Biochemist: Our target is a glutaredoxin domain-containing protein from Rhodospirillales, and the binder is a nanobody. Glutaredoxins are small proteins known for thiol-disulfide redox chemistry. Both chains are numbered sequentially from their first residue. Here are the starting sequences.

Target: MLVELYARKDCVFCGKVRAWFARHQIPYIEHTVSGVDDFARMQERLPGARSIPQVVIDDHLIGGLDTLLRYEGPLLERLKGPTPPLDAAPAASPSS

Starting nanobody: EVQLVESGGGLVQAGGSLRLSCVASGITIRYHNMAWYRQPPGNERDWVATILGGIPLYADSVKGRFTVSRDNAKNTLYLQMNSLEPEDTATYYCWDQNDDIWGQGTLVTVSS

Predicted complex (target, then binder):
């Protein structure tokens, strides 16, 4: 899966998204949004984007930090798939 | 004005299937994170499934039984519910996360 981040250097929430990706070892491509022209180009690709940060996965606009945190468990499961970190056997999905 | 209208609820026996629909107006659901929640009688609303852009996510209790999808041409969100259990009895709500708008709900009753 391809993960992309639209962000600015001096944005507190952008920094928290980067930390979330680093903590969960999720590789991503960052797009710098540093002015009105950059923001407009982002909105042309992603008509639903109204702020930064914005996360994109396989060309789907996901949202910002609040969306990552709201869906953290299920989203990480999708991003990491059936590939365990090392030699761990696949755990059964938690039943609820 | 954004409106969401659910339909497809009803009475079904355990093991049965239903498909819920949520028709949206005032938005283009292709660009929104759309979700299903359910409220069992006398309980709080519980998350069921979200289509996050185009990525389906599920609560553990419904994985493998329910499928969230959308038809962008019809501006409609779906929830296919299979292998229904009495514990799935609830009012099911469609939610537009981007606008924080809820539908009025559709009742699903699963009898044993």
């Amino acid at each position: 899966m391809l993960v992309e981040l639209y962000a600015r250097k001096d944005c507190v929430f952008c920094g928290k998204v980067r930390a979330w990706f680093a903590r969960h070892q999720i590789p991503y491509i960052e797009h710098t949004v540093s002015g009105v022209d950059d923001f407009a180009r982002m909105q042309e690709r992603l008509p639903g984007a109204r702020s930064i940060p914005q996360v994109v996965i396989d060309d789907h606009l996901i949202g910002g930090l609040d969306t990552l945190l709201r869906y953290e468990g299920p989203l990480l499961e999708r991003l990491k798939g059936p590939t365990p970190p090392l030699d761990a056997a696949p755990a059964a999905s938690p039943s609820s | 004005e954004v409106q969401l209208v659910e339909s497809g609820g009803g009475l079904v026996q355990a093991g049965g299937s239903l498909r819920l629909s949520c028709v949206a107006s005032g938005i283009t659901i292709r660009y929104h994170n759309m979700a299903w929640y359910r409220q069992p009688p006398g309980n709080e609303r519980d998350w069921v499934a979200t289509i996050l852009g185009g990525i389906p996510l599920y609560a553990d209790s419904v994985k493998g039984r329910f499928t969230v999808s959308r038809d962008n041409a019809k501006n409609t969100l779906y929830l296919q519910m299979n292998s229904l259990e009495p514990e799935d009895t609830a009012t099911y709500y469609c939610w537009d996360q981007n606008d924080d708008i809820w539908g009025q709900g559709t009742l699903v009753t699963v009898s044993s």

How does the starting design sit?

Structural biologist: First, a caution: the structures and every verdict on binding here are computed, not measured. In the model, the nanobody covers a patch made of the target's helical Thr67, Arg70, Tyr71, Pro74, Leu75, Glu77 and Arg78, the strand residues Ile57 and His60 to Ile62, and Met1 and Asp58 in loops. CDR2 does most of the work. Its Leu52 rests among target Ile62, Thr67, Tyr71 and Leu75, Ile55 covers target Ile57 and Arg78, and Thr50 meets target Tyr71. From CDR1, Asn33 hydrogen-bonds to the backbone of target Ile62. From CDR3, Trp95 lies on target Arg70, and Gln97 hydrogen-bonds to target Thr67 and Tyr71. In the framework, Trp47 packs against target Tyr71 and Pro74, while Lys63 pairs with target Glu77.

Biochemist: The first round is glycine 54 to proline, in CDR2. The glycine only grazes target His60. Keep or toss, binding-wise?

Structural biologist: Either; predicted binding is about unchanged, so the parent sequence stays as it is. Proline 54 packs more fully on target His60, but that extra contact brings no predicted gain. The contacts don't say why.

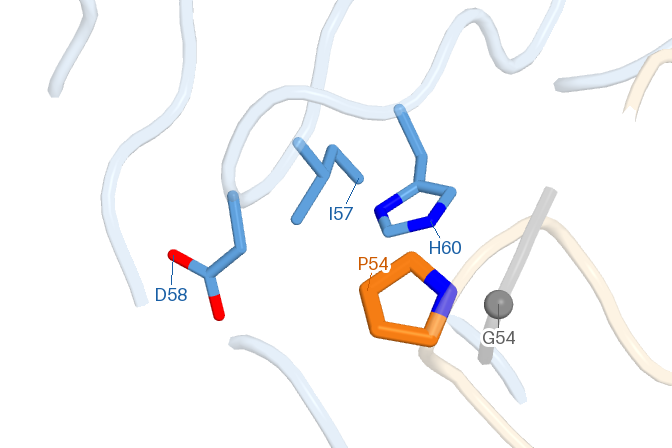
Close-up of glycine 54 to proline, with the old side chain in gray, the new one in orange and target residues Ile57, Asp58 and His60 in blue. Each close-up shows one of several predicted models, with close polar atoms joined by dashes; the text follows the consensus of the predictions, so the two can differ.

Biochemist: Next, glutamine 97 to phenylalanine in CDR3. The glutamine hydrogen-bonds to target Thr67 and Tyr71 and lies against the tyrosine. Is the variant a tighter or a looser binder than the parent sequence?

Structural biologist: Looser, by a large predicted margin, so glutamine stays. The model can't place phenylalanine 97 reliably, so no new contacts can be read from it. A likely reason is that phenylalanine's side chain can't hydrogen-bond to the threonine and tyrosine.

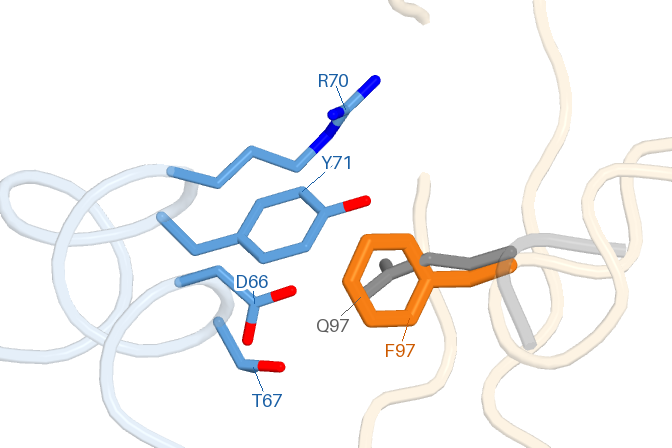
Close-up of glutamine 97 to phenylalanine, with target residues Asp66, Thr67, Arg70 and Tyr71.

Biochemist: Now isoleucine 55 to glutamine, in CDR2. The isoleucine packs on target Ile57 and Arg78. What is the mutation likely to do to binding?

Structural biologist: Likely diminish it, and severely; the parent sequence is kept. Glutamine 55 only brushes target Arg78. Elsewhere, Lys63 loses its salt bridge with target Glu77, and Trp47 loses its contact with target Pro74. New polar contacts appear, including Asp99 with target Arg50, without rescuing the prediction. Probably a polar side chain is a poor substitute for a greasy one beside target Ile57.

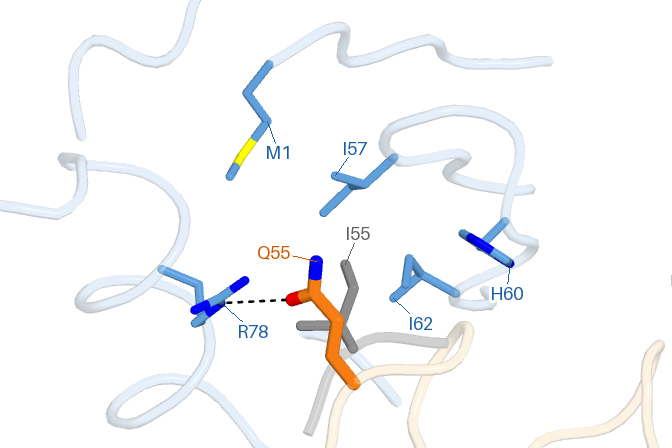
Close-up of isoleucine 55 to glutamine, with target residues Met1, Ile57, His60, Ile62 and Arg78.

Biochemist: What happens to binding when the nanobody carries glycine 53 to alanine? That CDR2 glycine makes slight contact with target His60 and Leu61.

Structural biologist: Binding probably deteriorates, so glycine 53 remains. Alanine 53 actually packs on target His60 and Ile62. More contact with a worse prediction suggests that even a methyl group is unwelcome here, though the contacts alone don't show why.

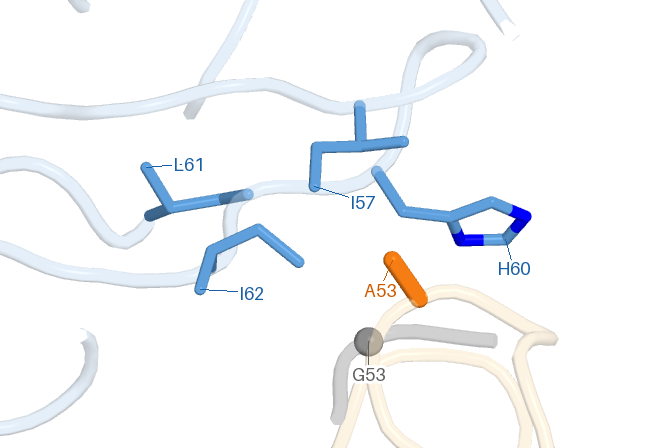
Close-up of glycine 53 to alanine, with target residues Ile57, His60, Leu61 and Ile62.

Biochemist: Leucine 52 to glycine, also in CDR2. The leucine sits among target Ile62, Thr67, Tyr71 and Leu75. Keep or toss?

Structural biologist: Toss; binding is predicted to be far worse, and the parent sequence stands. The variant has no reliable modelled pose of its own. Glycine has no side chain to fill the space leucine occupied, which probably costs much of the greasy contact.

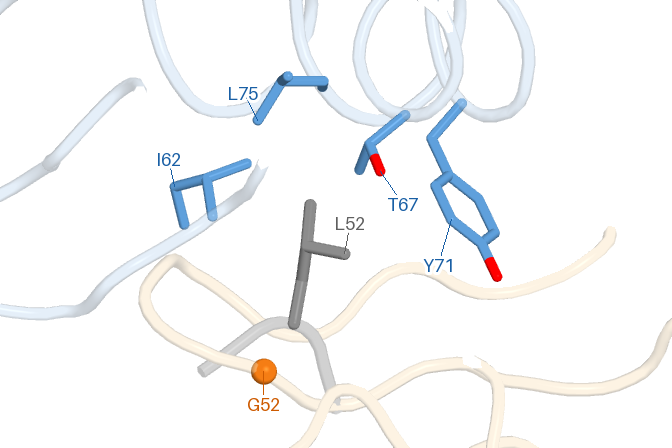
Close-up of leucine 52 to glycine, with the variant laid onto the earlier design's pose and target residues Ile62, Thr67, Tyr71 and Leu75.

Biochemist: This round is proline 56 to aspartate, in CDR2. The proline's backbone hydrogen-bonds to target Arg78. Tighter or looser than the parent sequence?

Structural biologist: Tighter, by prediction, so aspartate 56 is carried forward. It keeps the backbone hydrogen bond and adds a salt bridge to target Arg78. Leu52 loses its contacts with target Thr67 and Leu75, yet the balance is favorable. Opposite charges meeting at Arg78 are the likely reason.

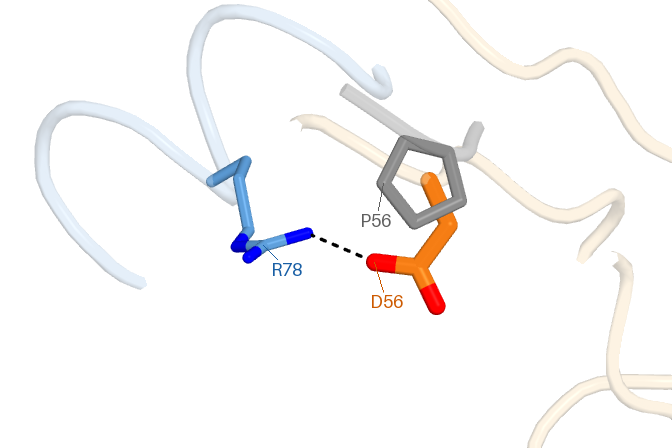
Close-up of proline 56 to aspartate, with target residue Arg78.

Biochemist: With aspartate 56 in the parent sequence, consider glutamine 97 to glutamate. The glutamine still hydrogen-bonds to target Thr67 and Tyr71. What is the change likely to do to binding?

Structural biologist: Likely diminish it, so glutamine 97 stays. Glutamate gains a salt bridge with target Arg70 and keeps a hydrogen bond to target Tyr71, but loses the one to target Thr67. It seems the new charge pairing doesn't make up for what neutral glutamine offers both residues.

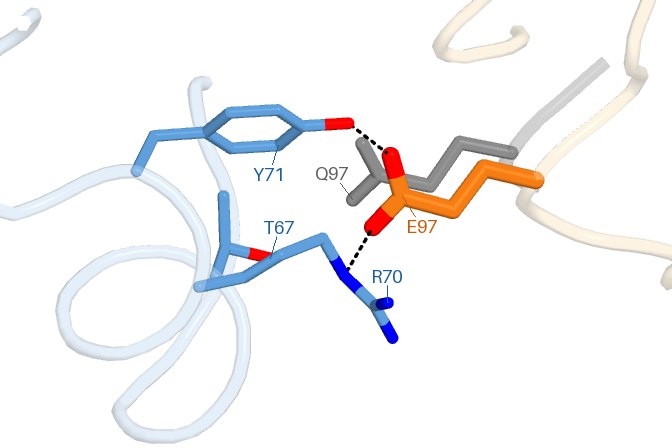
Close-up of glutamine 97 to glutamate, with target residues Thr67, Arg70 and Tyr71.

Biochemist: Back to glycine 53, this time to tyrosine. The glycine has only light contact with target His60. What happens to binding?

Structural biologist: It probably deteriorates sharply, and the parent sequence is unchanged. Tyrosine 53 packs on target His60, and Asp99 picks up a salt bridge with target Arg50, but Ile55 loses target Met1. A large side chain probably crowds this spot.

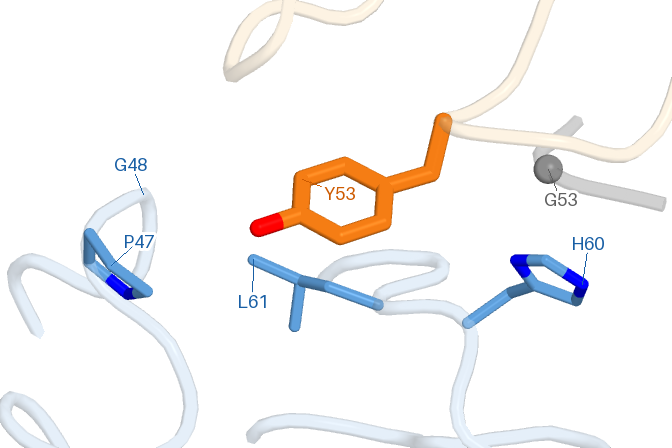
Close-up of glycine 53 to tyrosine, with target residues Pro47, Gly48, His60 and Leu61.

Biochemist: Threonine 50 to alanine, at the start of CDR2. The threonine both hydrogen-bonds to and packs on target Tyr71. Keep or toss?

Structural biologist: Keep; binding is predicted to improve, and alanine 50 joins the parent sequence. The hydrogen bond goes, but the packing on target Tyr71 remains. Perhaps a smaller, nonpolar side chain simply suits the face of that aromatic ring better.

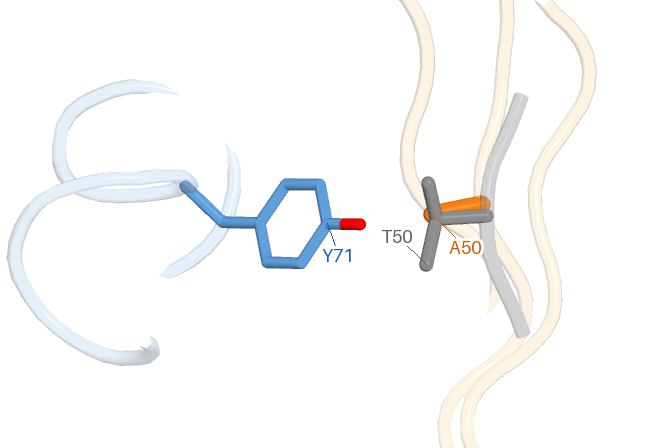
Close-up of threonine 50 to alanine, with target residue Tyr71.

Biochemist: Now isoleucine 55 to valine. In the current parent sequence, the isoleucine packs on target Met1, Ile57 and Arg78. Tighter or looser?

Structural biologist: Neither; predicted affinity roughly matches the parent sequence, which keeps isoleucine. Valine 55 retains only the contact with target Arg78. It is slightly smaller but still greasy, which may be why the loss is tolerated.

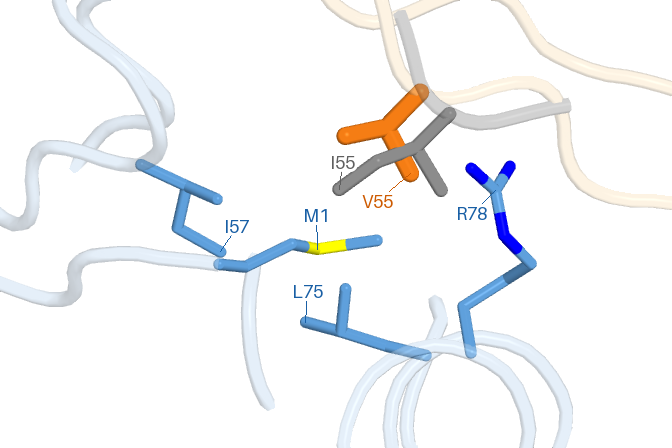
Close-up of isoleucine 55 to valine, with target residues Met1, Ile57, Leu75 and Arg78.

Biochemist: Asparagine 33 to glycine, in CDR1. The asparagine hydrogen-bonds to target His60 and to the backbone of target Ile62. What is this likely to do?

Structural biologist: Likely weaken binding, so asparagine 33 stays. Glycine 33 makes no lasting contact with the target. Gln97 switches its hydrogen bond from target Tyr71 to the backbone of target Ile62, and Gly53 loses its backbone hydrogen bond to target His60. The simplest inference is that glycine lacks the polar side chain this spot uses.

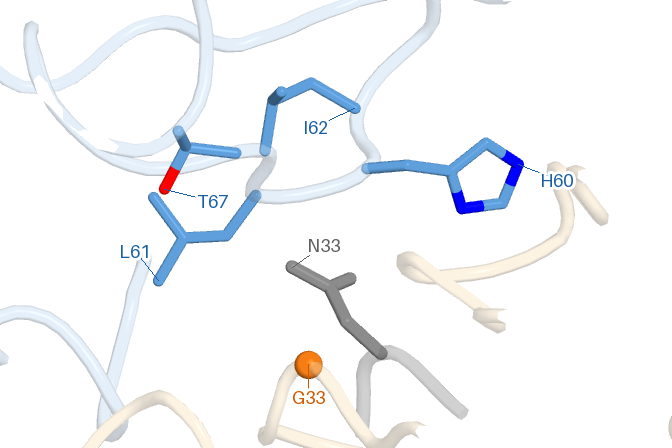
Close-up of asparagine 33 to glycine, with target residues His60, Leu61, Ile62 and Thr67.

Biochemist: What happens to binding with alanine 50 to isoleucine? The alanine packs on target Tyr71.

Structural biologist: Binding probably deteriorates, and by a lot; alanine 50 is retained. Isoleucine still packs on target Tyr71, but Leu52 loses that tyrosine, and Asn33 and Gly53 lose their hydrogen bonds to target His60. The added bulk probably pushes neighboring contacts out of place.

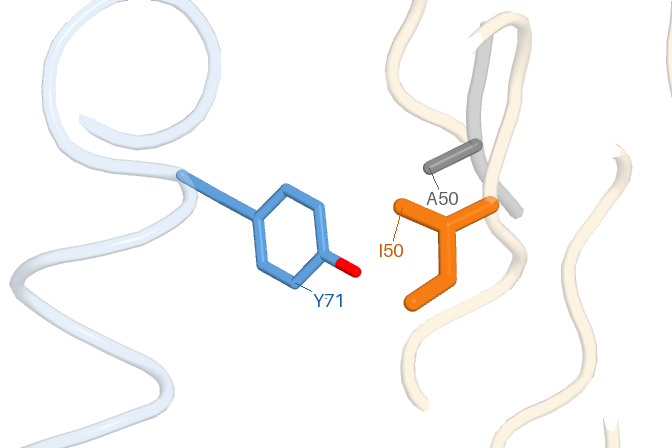
Close-up of alanine 50 to isoleucine, with target residue Tyr71.

Biochemist: Aspartate 56 to tyrosine. The aspartate holds target Arg78 through a salt bridge and a backbone hydrogen bond. Keep or toss?

Structural biologist: Toss; binding is predicted to be far worse, so the parent sequence holds. Tyrosine 56 has no steady contact with the target, and the hydrogen bonds from Asn33 and Gly53 to target His60 disappear too. Tyrosine carries no negative charge to pair with the arginine, which is probably part of the cost.

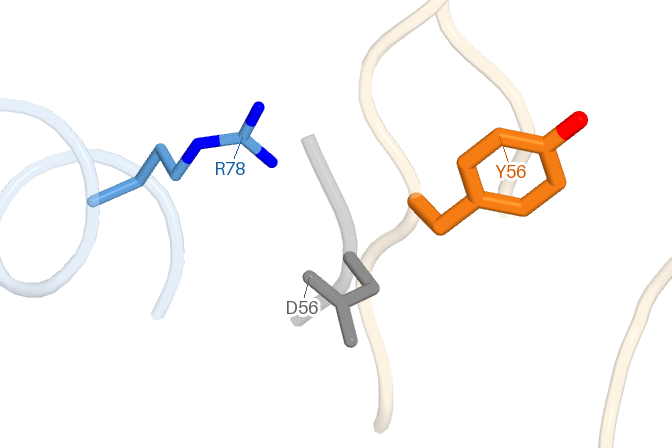
Close-up of aspartate 56 to tyrosine, with target residue Arg78.

Biochemist: Glycine 53 to aspartate. The glycine's backbone now hydrogen-bonds to target His60. Is the variant tighter or looser than the parent sequence?

Structural biologist: Neither; the prediction is about level, and glycine 53 is kept. Aspartate 53 hydrogen-bonds to and packs on target His60. Against that, Asn33 loses its hydrogen bond to the same histidine, and Ile55 moves off target Met1 and Arg78 onto His60. The gains and losses may roughly cancel.

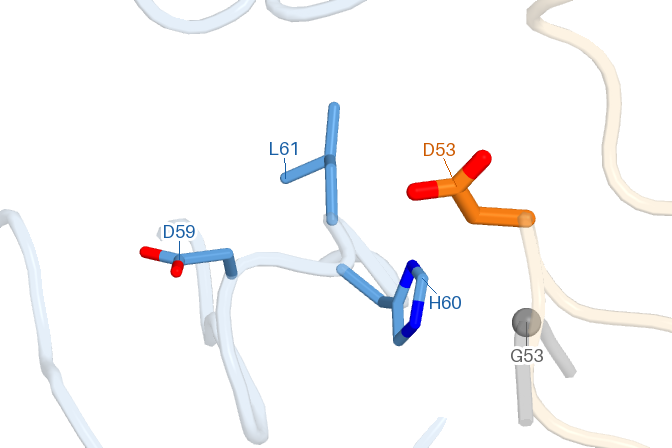
Close-up of glycine 53 to aspartate, with target residues Asp59, His60 and Leu61.

Biochemist: And glycine 53 to serine, starting from that same backbone hydrogen bond to target His60? What is it likely to do?

Structural biologist: Likely diminish binding, so the glycine stays again. Serine 53 also hydrogen-bonds to and packs on target His60, with the same losses at Asn33 and Ile55. Its contacts look much like aspartate's, so they don't explain why serine fares worse.

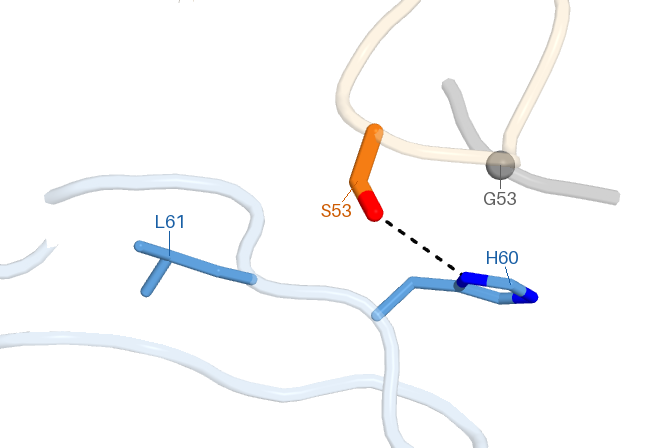
Close-up of glycine 53 to serine, with target residues His60 and Leu61.

Biochemist: Glycine 54 to arginine. The glycine barely reaches target Arg78. What happens to binding?

Structural biologist: It probably improves, and arginine 54 enters the parent sequence. The new side chain packs on target Asp58 and forms a salt bridge with it, while Ile55 gains contact with target Leu75. Attraction between opposite charges is the likely reason.

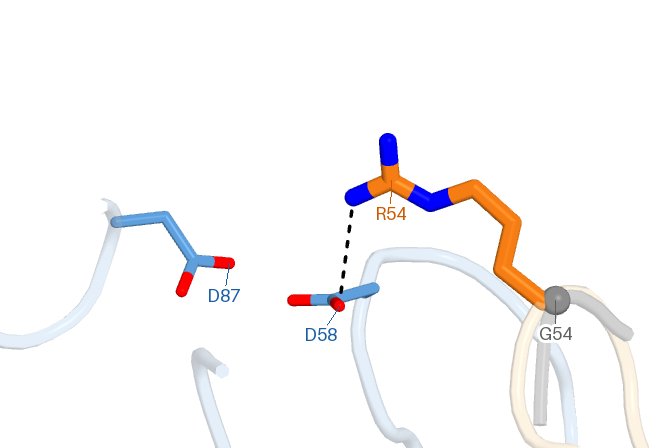
Close-up of glycine 54 to arginine, with target residues Asp58 and Asp87.

Biochemist: With arginine 54 in place, aspartate 56 to proline restores the starting residue. The aspartate has its salt bridge and backbone hydrogen bond to target Arg78. Keep or toss?

Structural biologist: Toss; binding is predicted to worsen, and aspartate 56 remains. Proline 56 just skims target Arg78, and Ile55 loses target Leu75. Losing the negative charge beside the arginine is the likely cost.

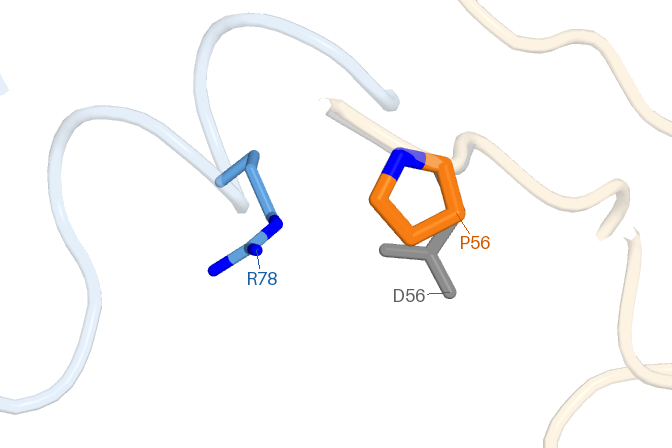
Close-up of aspartate 56 to proline, with target residue Arg78.

Biochemist: Leucine 52 to isoleucine. The leucine packs on target Ile62 and Tyr71. Tighter or looser than the parent sequence?

Structural biologist: Looser, by a large predicted margin, so leucine 52 is kept. Isoleucine 52 touches the same two residues, but hydrogen bonds vanish around it: Asn33 and Gly53 to target His60, and Tyr37 to target Arg70. The two side chains are equally greasy and similar in size, so shape may be what matters.

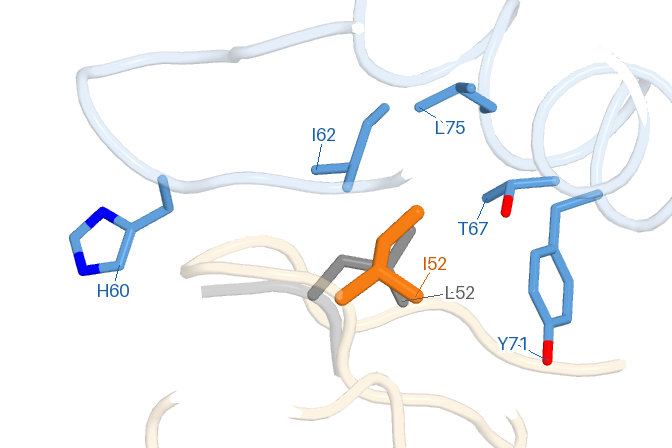
Close-up of leucine 52 to isoleucine, with target residues His60, Ile62, Thr67, Tyr71 and Leu75.

Biochemist: So which design finishes best?

Structural biologist: The one carrying alanine 50, arginine 54 and aspartate 56. It is predicted to bind far better than the starting design, with a confident modelled interface, though whether it really binds is unknown.

Final nanobody: EVQLVESGGGLVQAGGSLRLSCVASGITIRYHNMAWYRQPPGNERDWVAAILGRIDLYADSVKGRFTVSRDNAKNTLYLQMNSLEPEDTATYYCWDQNDDIWGQGTLVTVSS

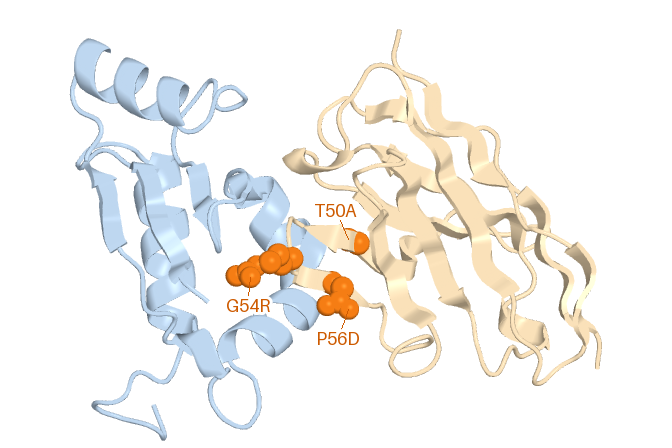
The whole final complex, with the target in pale blue, the nanobody in pale orange and the side chains that differ from the start as orange spheres.

Biochemist: What does this target want from a binder?

Structural biologist: The predictions favor a greasy core flanked by well-placed charges. At position 52 they favor leucine, set against target Ile62 and Tyr71; glycine and even isoleucine fare far worse. Position 55 wants a greasy side chain near target Ile57 and Arg78: isoleucine and valine rank alike, while glutamine falls far behind. Position 50, facing target Tyr71, favors small alanine over threonine, and bulky isoleucine is the one to avoid.

Biochemist: And the polar positions?

Structural biologist: Aspartate at 56 suits target Arg78, better than proline or tyrosine. Arginine at 54 suits target Asp58, whereas proline there changes nothing. Asparagine at 33 is favored over glycine for its hydrogen bonds to target His60 and Ile62. Glutamine at 97 serves target Thr67 and Tyr71 better than glutamate, and far better than phenylalanine. Position 53 is best left as glycine: aspartate is tolerated, alanine and serine cost binding, and tyrosine costs a great deal. Trp47, Leu57, Lys63 and Trp95 also touch the target in the final model, but no mutation tests them, so their importance stays open. The broader caution is that added contact doesn't guarantee a better prediction, as position 53 shows repeatedly.